# Antibody Fv designs against a bacterial DUF86 domain-containing protein

Target, a DUF86 domain-containing protein (residues unprefixed): MKTNEVYLRHILDAIQQIESYTSGIDREEFRSDRMRQDAVIRQIEVIGEASRQVSDDFQEEHNTIPWADIIGMRNRIAHDYTNVDLDIVWEVIHHDMPTLKDTVKRIFE

Starting Fv (heavy chain H: and light chain L:, each numbered sequentially): VH: QVQLVQSGAEVKKPGASVKVSCKASGYTFTKFAIHWVRQAPGQGLEWMGYIIPQFGITKYNEKFRGKATMTSDTSASTAYMELSSLRSDDTAVYYCARNGSKSQALLYWGQGTTVTVSS VL: DIVMTQSPSTLSASVGDRVTITCKASQDIGGSLAWYQQKPGKAPKLLISDASKLQSGVPSRFSGSGSGTEFTLTISSLQPDDFATYFCQQTFFNVATFGQGTKLEIK

This is the structural model for those sequences.
């Protein structure tokens, strides 16, 4: 049985992997690199699965985290790689993931 | 009963600033983000951003970055939004809102604060 | 940015009518859509979240449907209290985009 802390650690580790995969590249480089796109999408799936495993009570206690969006994100990007989901993926990893990371880190403190 | 009560209407000259307050009650203030939404006269709704009061973490719609500054005072269960360098096109009703449980949809709304910028 | 386009901009109807309001997203947003009702001088009121989940206390004559890029709000039998402006909003992570609104008026 894993605790909520273990799942939160998985979320943090996956965000750090996404940051590593996208460090130093711009949107255009991301859009042209299928292997990198697949790696990022894989980590988004890890974040979603770890979030699903976090207890309902914990999710209610930390309602500032968008649990439903995180859990459902892979379904929203199951679209192929042509454009729409890549723009959403880019926005999420650059504008929403930092906030999620900071929030989860502050919970550990 | 969840309630968001905003500060009163403001009339300002161009170049001034204004700080709108949003006092929350009926729930644990630190458990939810506070969102800000504006509505210019006769126009639709625009999401401006949110603040997570527990940690002071903010997210801004890029349109309003540099114009709006969101803060909070957890001891007073109050969120604030300051608008700087006001122009006439900042004239609008400004709402604070809170999302529902396990949802990003805005379930609870303040009554709105009218900010009028005129020379 | 995802553009949310509502149609029609204005709708005239009579009490008892079935009315339908459409919201189109410029990109696939799954089911991450909310509907709001707003009356003059009042804050918006949440009607529907997640495209079809009726908010507690909202009359069952309101329903939502759709996924992906096209969504519909339906009022099955219009009541006097339903004359208002209706907004859709995409709610996926980036809670940034409302539709321009649909004004529902008495015919």
């Amino acid at each position: 049985m894993k605790t909520n802390e273990v799942y939160l650690r998985h979320i943090l580790d996956a965000i750090q992997q996404i940051e590593s995969y996208t460090s130093g590249i711009d949107r255009e480089e991301f859009r042209s690199d299928r292997m990198r796109q697949d790696a990022v999408i894989r980590q988004i799936e890890v974040i979603g699965e770890a979030s699903r495993q976090v207890s309902d009570d914990f999710q209610e206690e930390h309602n500032t985290i968008p649990w439903a969006d995180i859990i459902g994100m892979r379904n929203r990007i199951a679209h192929d790689y042509t454009n729409v989901d890549l723009d959403i993926v880019w926005e999420v990893i650059h504008h929403d993931m930092p906030t999620l990371k900071d929030t989860v880190k502050r919970i550990f403190e | 009963q969840v309630q968001l009560v905003q500060s009163g209407a403001e009339v300002k000259k161009p170049g001034a600033s204004v700080k709108v307050s949003c006092k929350a009650s009926g729930y644990t203030f630190t458990k939810f983000a506070i969102h800000w939404v504006r509505q210019a006269p006769g126009q639709g709704l625009e999401w401006m951003g949110y603040i997570i009061p527990q940690f002071g973490i903010t997210k801004y719609n890029e349109k309003f970055r540099g114009k709006a500054t969101m803060t909070s005072d957890t001891s007073a269960s109050t969120a604030y939004m300051e608008l700087s360098s006001l122009r006439s096109d900042d004239t609008a009703v400004y709402y604070c809102a809170r999302n529902g449980s396990k949802s990003q949809a805005l379930l609870y709304w303040g009554q709105g604060t009218t900010v009028t910028v005129s020379s | 940015d995802i553009v949310m386009t509502q149609s029609p901009s204005t709708l005239s109807a009579s009490v008892g009518d079935r009315v339908t309001i459409t919201c189109k997203a410029s990109q696939d947003i799954g089911g991450s859509l909310a509907w709001y009702q707003q009356k003059p001088g009042k804050a918006p009121k949440l009607l529907i979240s997640d495209a079809s989940k009726l908010q507690s206390g909202v009359p069952s004559r309101f329903s939502g449907s759709g996924s992906g890029t096209e969504f519909t709000l339906t009022i099955s039998s219009l009541q006097p209290d339903d004359f208002a402006t209706y907004f859709c909003q995409q709610t996926f992570f980036n809670v940034a985009t409302f539709g321009q609104g649909t004004k529902l008026e008495i015919k």

All structures and shifts in binding were computed, not measured.

## S to Q at position L:32

Changing S to Q at position L:32 sent computed binding sharply down. The serine had hydrogen-bonded to target R76. The glutamine design could not be placed reliably on the target, so its contacts were unknown, but the longer side chain may not have fitted.

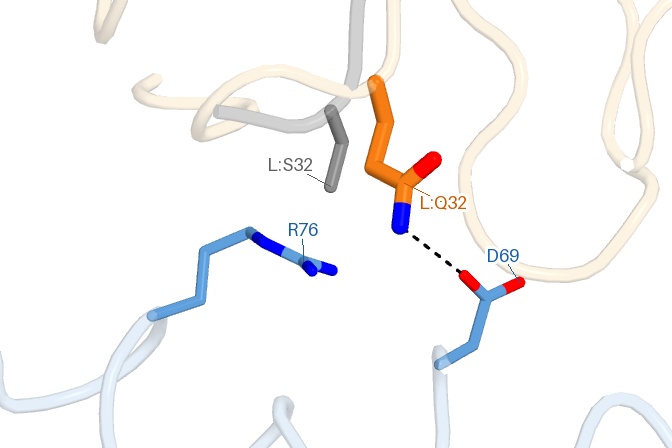
S to Q at position L:32 near target D69 and R76, with the old side chain gray, the new one orange and target residues blue. These views use one predicted model apiece and draw its polar contacts as dashes; the text goes by what most predictions agree on, which may be fewer bonds.

## F to N at position L:92

With F to N at position L:92, computed binding fell far below that of the starting design. The phenylalanine had rested against target R76, I88 and V92. No trustworthy pose emerged with asparagine, whose small polar amide was probably a poor cover for this largely nonpolar surface.

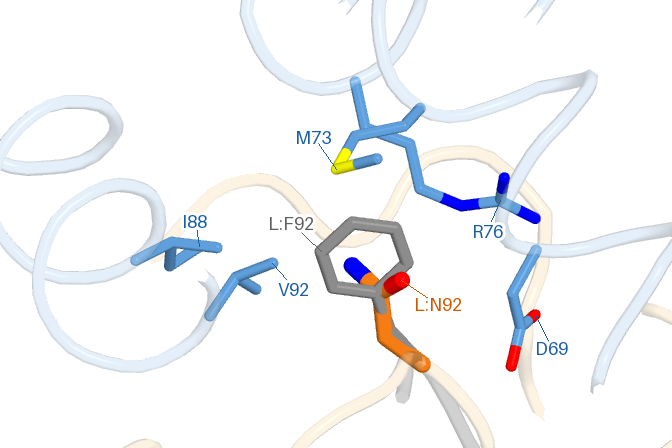
F to N at position L:92, overlaid on the earlier pose, with target R76, I88 and V92.

## F to K at position L:92

F to K at position L:92 also drove computed binding far down, again without a dependable pose. Lysine offered length but carried a charge and lacked a ring, which suggested a need for a broad hydrophobic face. The starting Fv remained the working design.

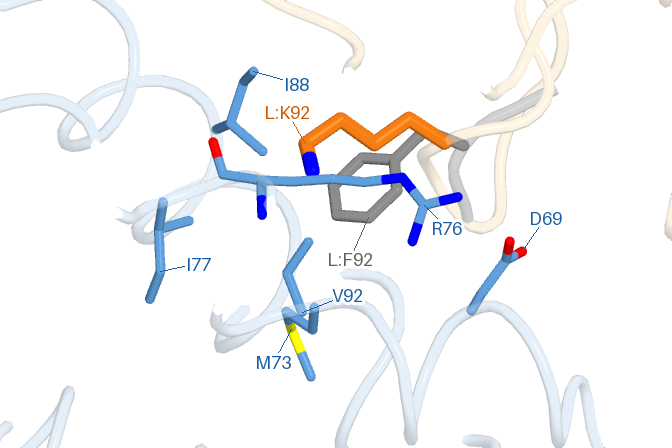
F to K at position L:92, overlaid on the earlier pose, with target M73, R76, I88 and V92.

## A to L at position H:33

Computed binding went up greatly with A to L at position H:33. Alanine had only grazed target T64, whereas leucine packed against it, probably filling spare space beside the threonine. Although L:F93 lost its contact with target V92, this became the working design.

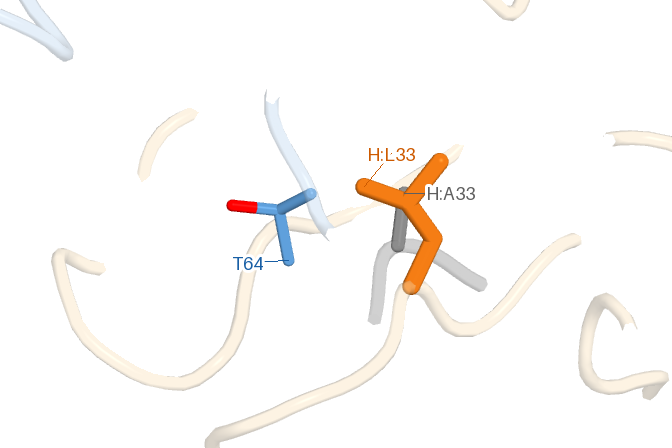
A to L at position H:33, beside target T64.

## Q to W at position H:104, F to L at L:93 and N to M at L:94

This design combined Q to W at position H:104, F to L at position L:93 and N to M at position L:94, and computed binding went down. H:Q104 had hydrogen-bonded to target D69, and L:N94 to the T64 backbone. Both replacements instead packed against P66, with L:M94 also reaching D96 and T99.

L:F93 had covered target P66, D69, I70, M73 and D96 and made a backbone hydrogen bond to D69, while leucine touched E91, V92 and D96. New contacts from H:K102 to target Q59 and W67 apparently did not compensate. No single change could be blamed, and none was kept.

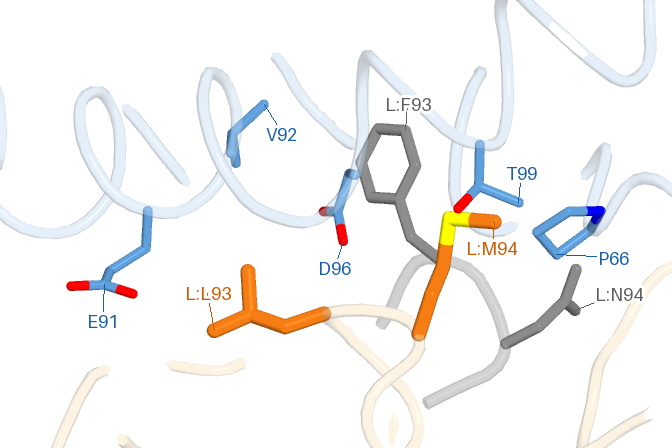
F to L at position L:93 and N to M at position L:94, with the old binder overlaid on the new pose near target P66, E91, V92, D96 and T99.

## I to V at position L:29

I to V at position L:29 left computed binding about level. Both side chains lay against target R76, so the extra carbon seemed dispensable. L:Q90 gained a hydrogen bond to R76 without evident benefit, and the working design kept isoleucine.

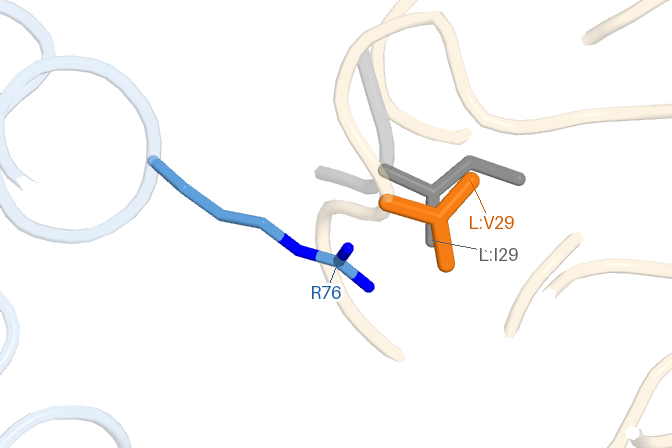
I to V at position L:29, beside target R76.

## Q to R at position H:104

After Q to R at position H:104, computed binding went up. Glutamine had hydrogen-bonded to target D69, whereas arginine lay against N63 and bonded to its backbone and side chain. H:N99 and the H:S101 backbone also gained hydrogen bonds to N63, and L:N94 met P66. The long, donor-rich arginine may have helped organize this polar network, and it joined the working design.

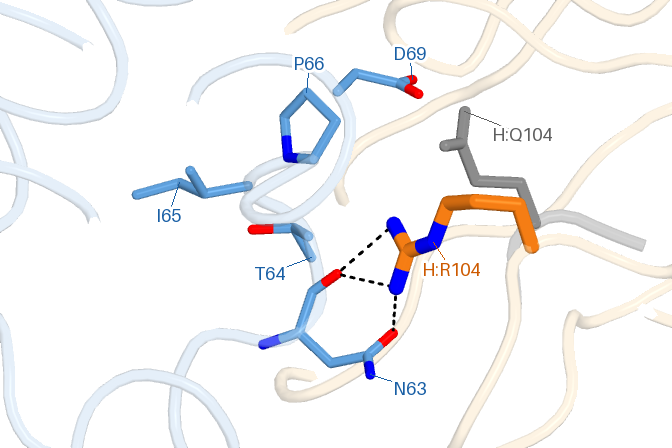
Q to R at position H:104, with target N63, T64, P66 and D69.

## L to A at position H:107

Computed binding hardly moved with L to A at position H:107. Neither residue made lasting contact with the target, which probably explained the indifference. Leucine stayed.

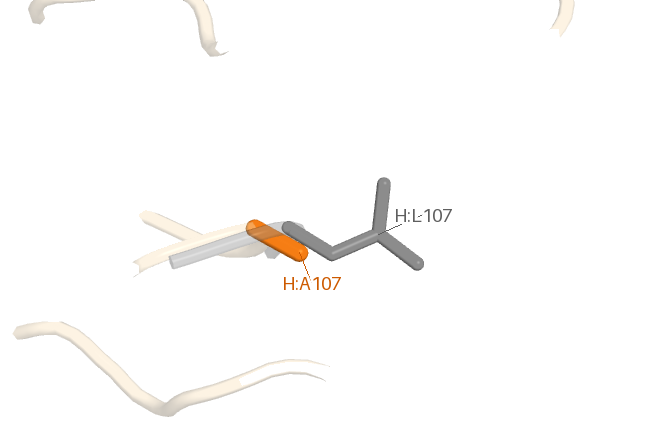
L to A at position H:107, with no target residue near enough to draw.

## N to K at position H:99

N to K at position H:99 brought computed binding down. Lysine preserved the hydrogen bond to target N63, but H:R104 traded its bonds to N63 for a salt bridge with D69, and H:K31 stopped packing against E61. A longer, charged side chain may have unsettled its neighbors, and the change was dropped.

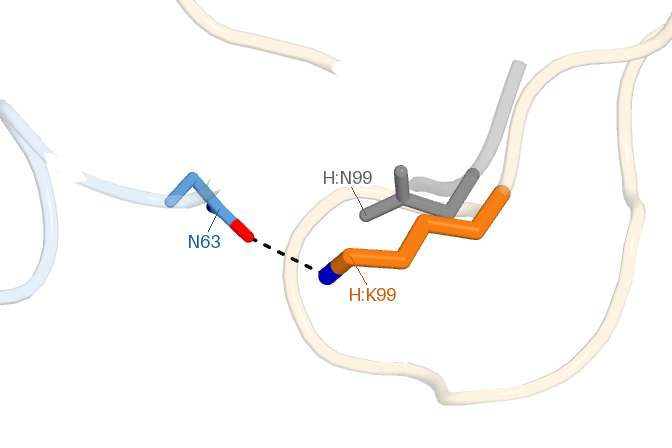
N to K at position H:99, beside target N63.

## D to H at position L:28, I to Y at L:29 and F to Y at L:92

Together, D to H at position L:28, I to Y at position L:29 and F to Y at position L:92 left computed binding essentially unchanged. Histidine gave up the aspartate's hydrogen bonds to target R76 and H79. L:Y29 replaced packing against R76 with a backbone hydrogen bond and reached I88, while L:Y92 held V92 but lost D69 and R76. Gains and losses may have cancelled, and nothing was carried forward.

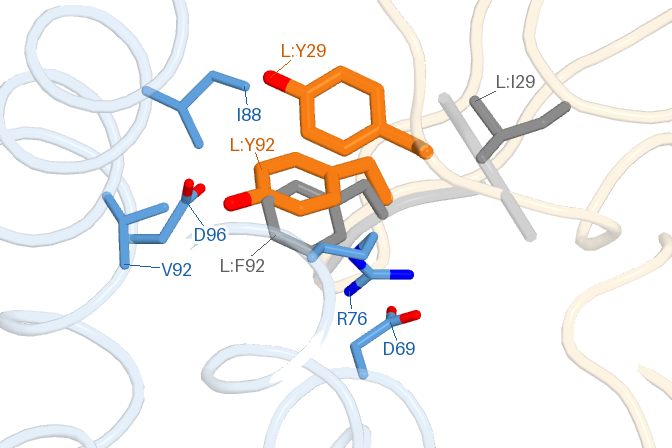
F to Y at position L:92 and I to Y at position L:29, with target D69, R76, I88 and V92.

## S to R at position H:101, I to R at L:29 and T to S at L:91

With S to R at position H:101, I to R at position L:29 and T to S at position L:91, computed binding went up. H:R101 retained the backbone hydrogen bond to target N63 and added packing and a salt bridge with E60. Where isoleucine had leaned on R76, L:R29 made a backbone hydrogen bond to it, packed against I88 and formed a salt bridge with E91. Position L:91 stayed at the margin of the interface.

Elsewhere, L:F93 regained target V92, while packing was lost from L:F92 to D69 and R76 and from H:R104 to N63. Pairing arginines with glutamates plausibly helped, though no change was tested alone. All three entered the working design.

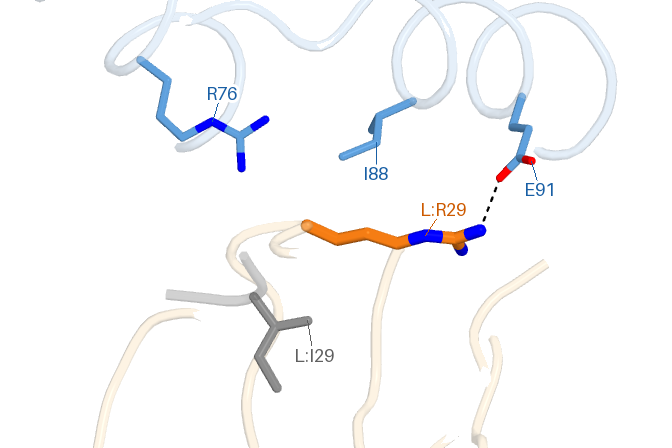
I to R at position L:29, with the old binder overlaid on the new pose near target R76, I88 and E91.

## R to K at position H:101

Computed binding held steady after R to K at position H:101. Lysine kept the backbone hydrogen bond to target N63 but lost the packing and salt bridge with E60, implying that these contributed little. The working design retained arginine.

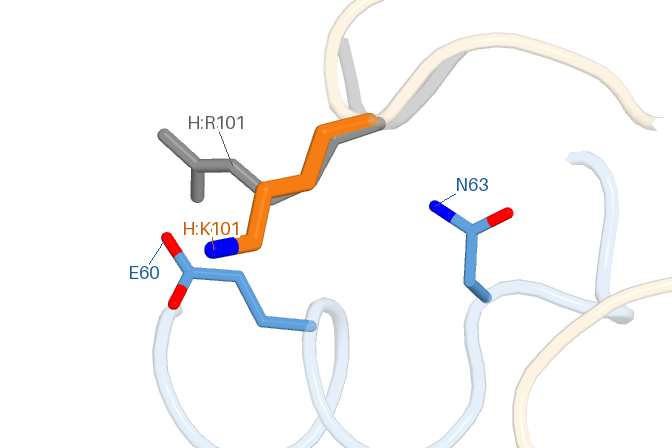
R to K at position H:101, with target E60 and N63.

## R to Q at position H:104

Reverting R to Q at position H:104 made no clear difference to computed binding. Glutamine bonded to target D69 instead of N63, and L:F92 touched D69 again. H:N99 and H:R101 lost their bonds to N63, and L:Q27 left I88. The contacts did not explain why arginine's earlier advantage had faded in this background. Arginine was kept.

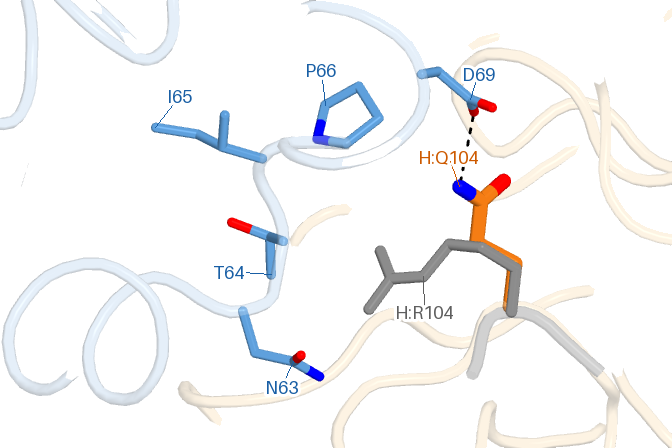
R to Q at position H:104, with target N63, T64, P66 and D69.

## F to E at position H:55

Computed binding went down with F to E at position H:55. Phenylalanine had spanned target T103, R106 and I107, with a backbone hydrogen bond to R106. Glutamate merely rested against R106, and H:Y50 lost T99. New salt bridges from H:K59 to D96 and H:K102 to E60 apparently could not replace the nonpolar packing, so phenylalanine stayed.

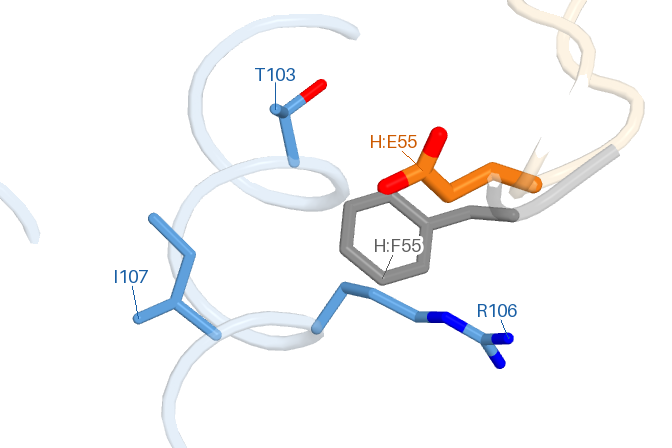
F to E at position H:55, with target T103, R106 and I107.

## R to K at position L:29

R to K at position L:29 left computed binding much as it was. Lysine maintained the packing against target I88 and the salt bridge with E91, although the backbone bond to R76 disappeared and L:Q27 lost I88. Either long, positive side chain seemed adequate, and the change was not adopted.

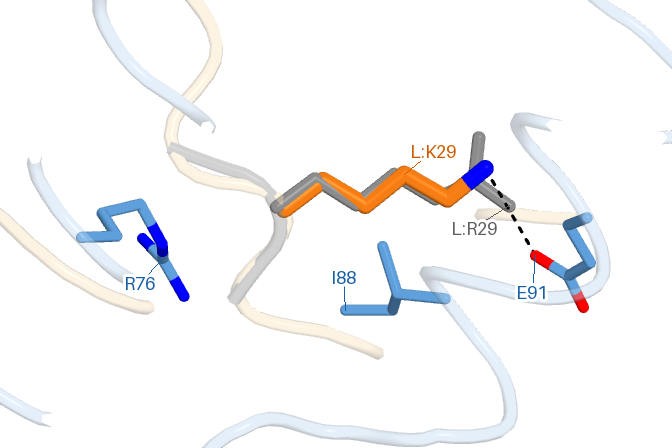
R to K at position L:29, with target R76, I88 and E91.

## The final design

The best design carried A to L at position H:33, S to R at H:101, Q to R at H:104, I to R at L:29 and T to S at L:91. Its computed binding was far above that of the starting Fv, and its interface was predicted with confidence.

Final sequences: VH: QVQLVQSGAEVKKPGASVKVSCKASGYTFTKFLIHWVRQAPGQGLEWMGYIIPQFGITKYNEKFRGKATMTSDTSASTAYMELSSLRSDDTAVYYCARNGRKSRALLYWGQGTTVTVSS VL: DIVMTQSPSTLSASVGDRVTITCKASQDRGGSLAWYQQKPGKAPKLLISDASKLQSGVPSRFSGSGSGTEFTLTISSLQPDDFATYFCQQSFFNVATFGQGTKLEIK

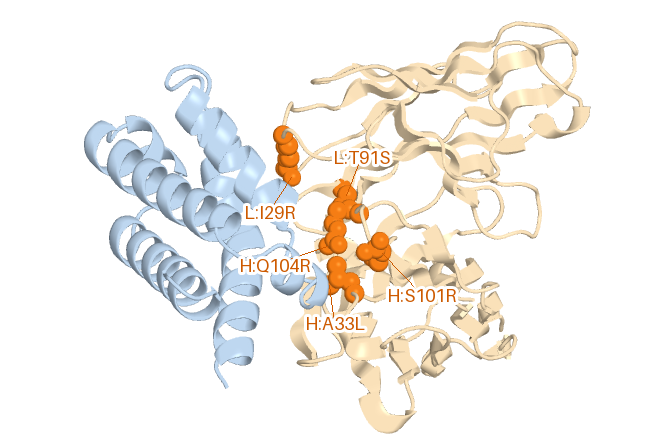
The final complex, with the target pale blue, the binder pale orange and side chains that differ from the start as orange spheres.

## What the target wanted from a binder

The predictions favored substantial hydrophobic side chains: leucine at H:33 against target T64, the largest isolated gain; phenylalanine at H:55 across T103, R106 and I107; and an aromatic ring at L:92 beside V92. L:F93 covered the patch around P66 and I70, though it was never changed alone.

Among polar positions, they favored a small serine at L:32 and asparagine at H:99 near target N63. Arginine or lysine served about equally at L:29, facing E91, and at H:101, where reaching E60 appeared optional. Arginine at H:104 helped in one background but only matched glutamine in another.

The predictions argued against glutamine at L:32, lysine at H:99, and exchanging the rings at L:92 or H:55 for the polar or charged side chains tried there. At H:55 and H:99, computed binding fell even though new salt bridges formed elsewhere.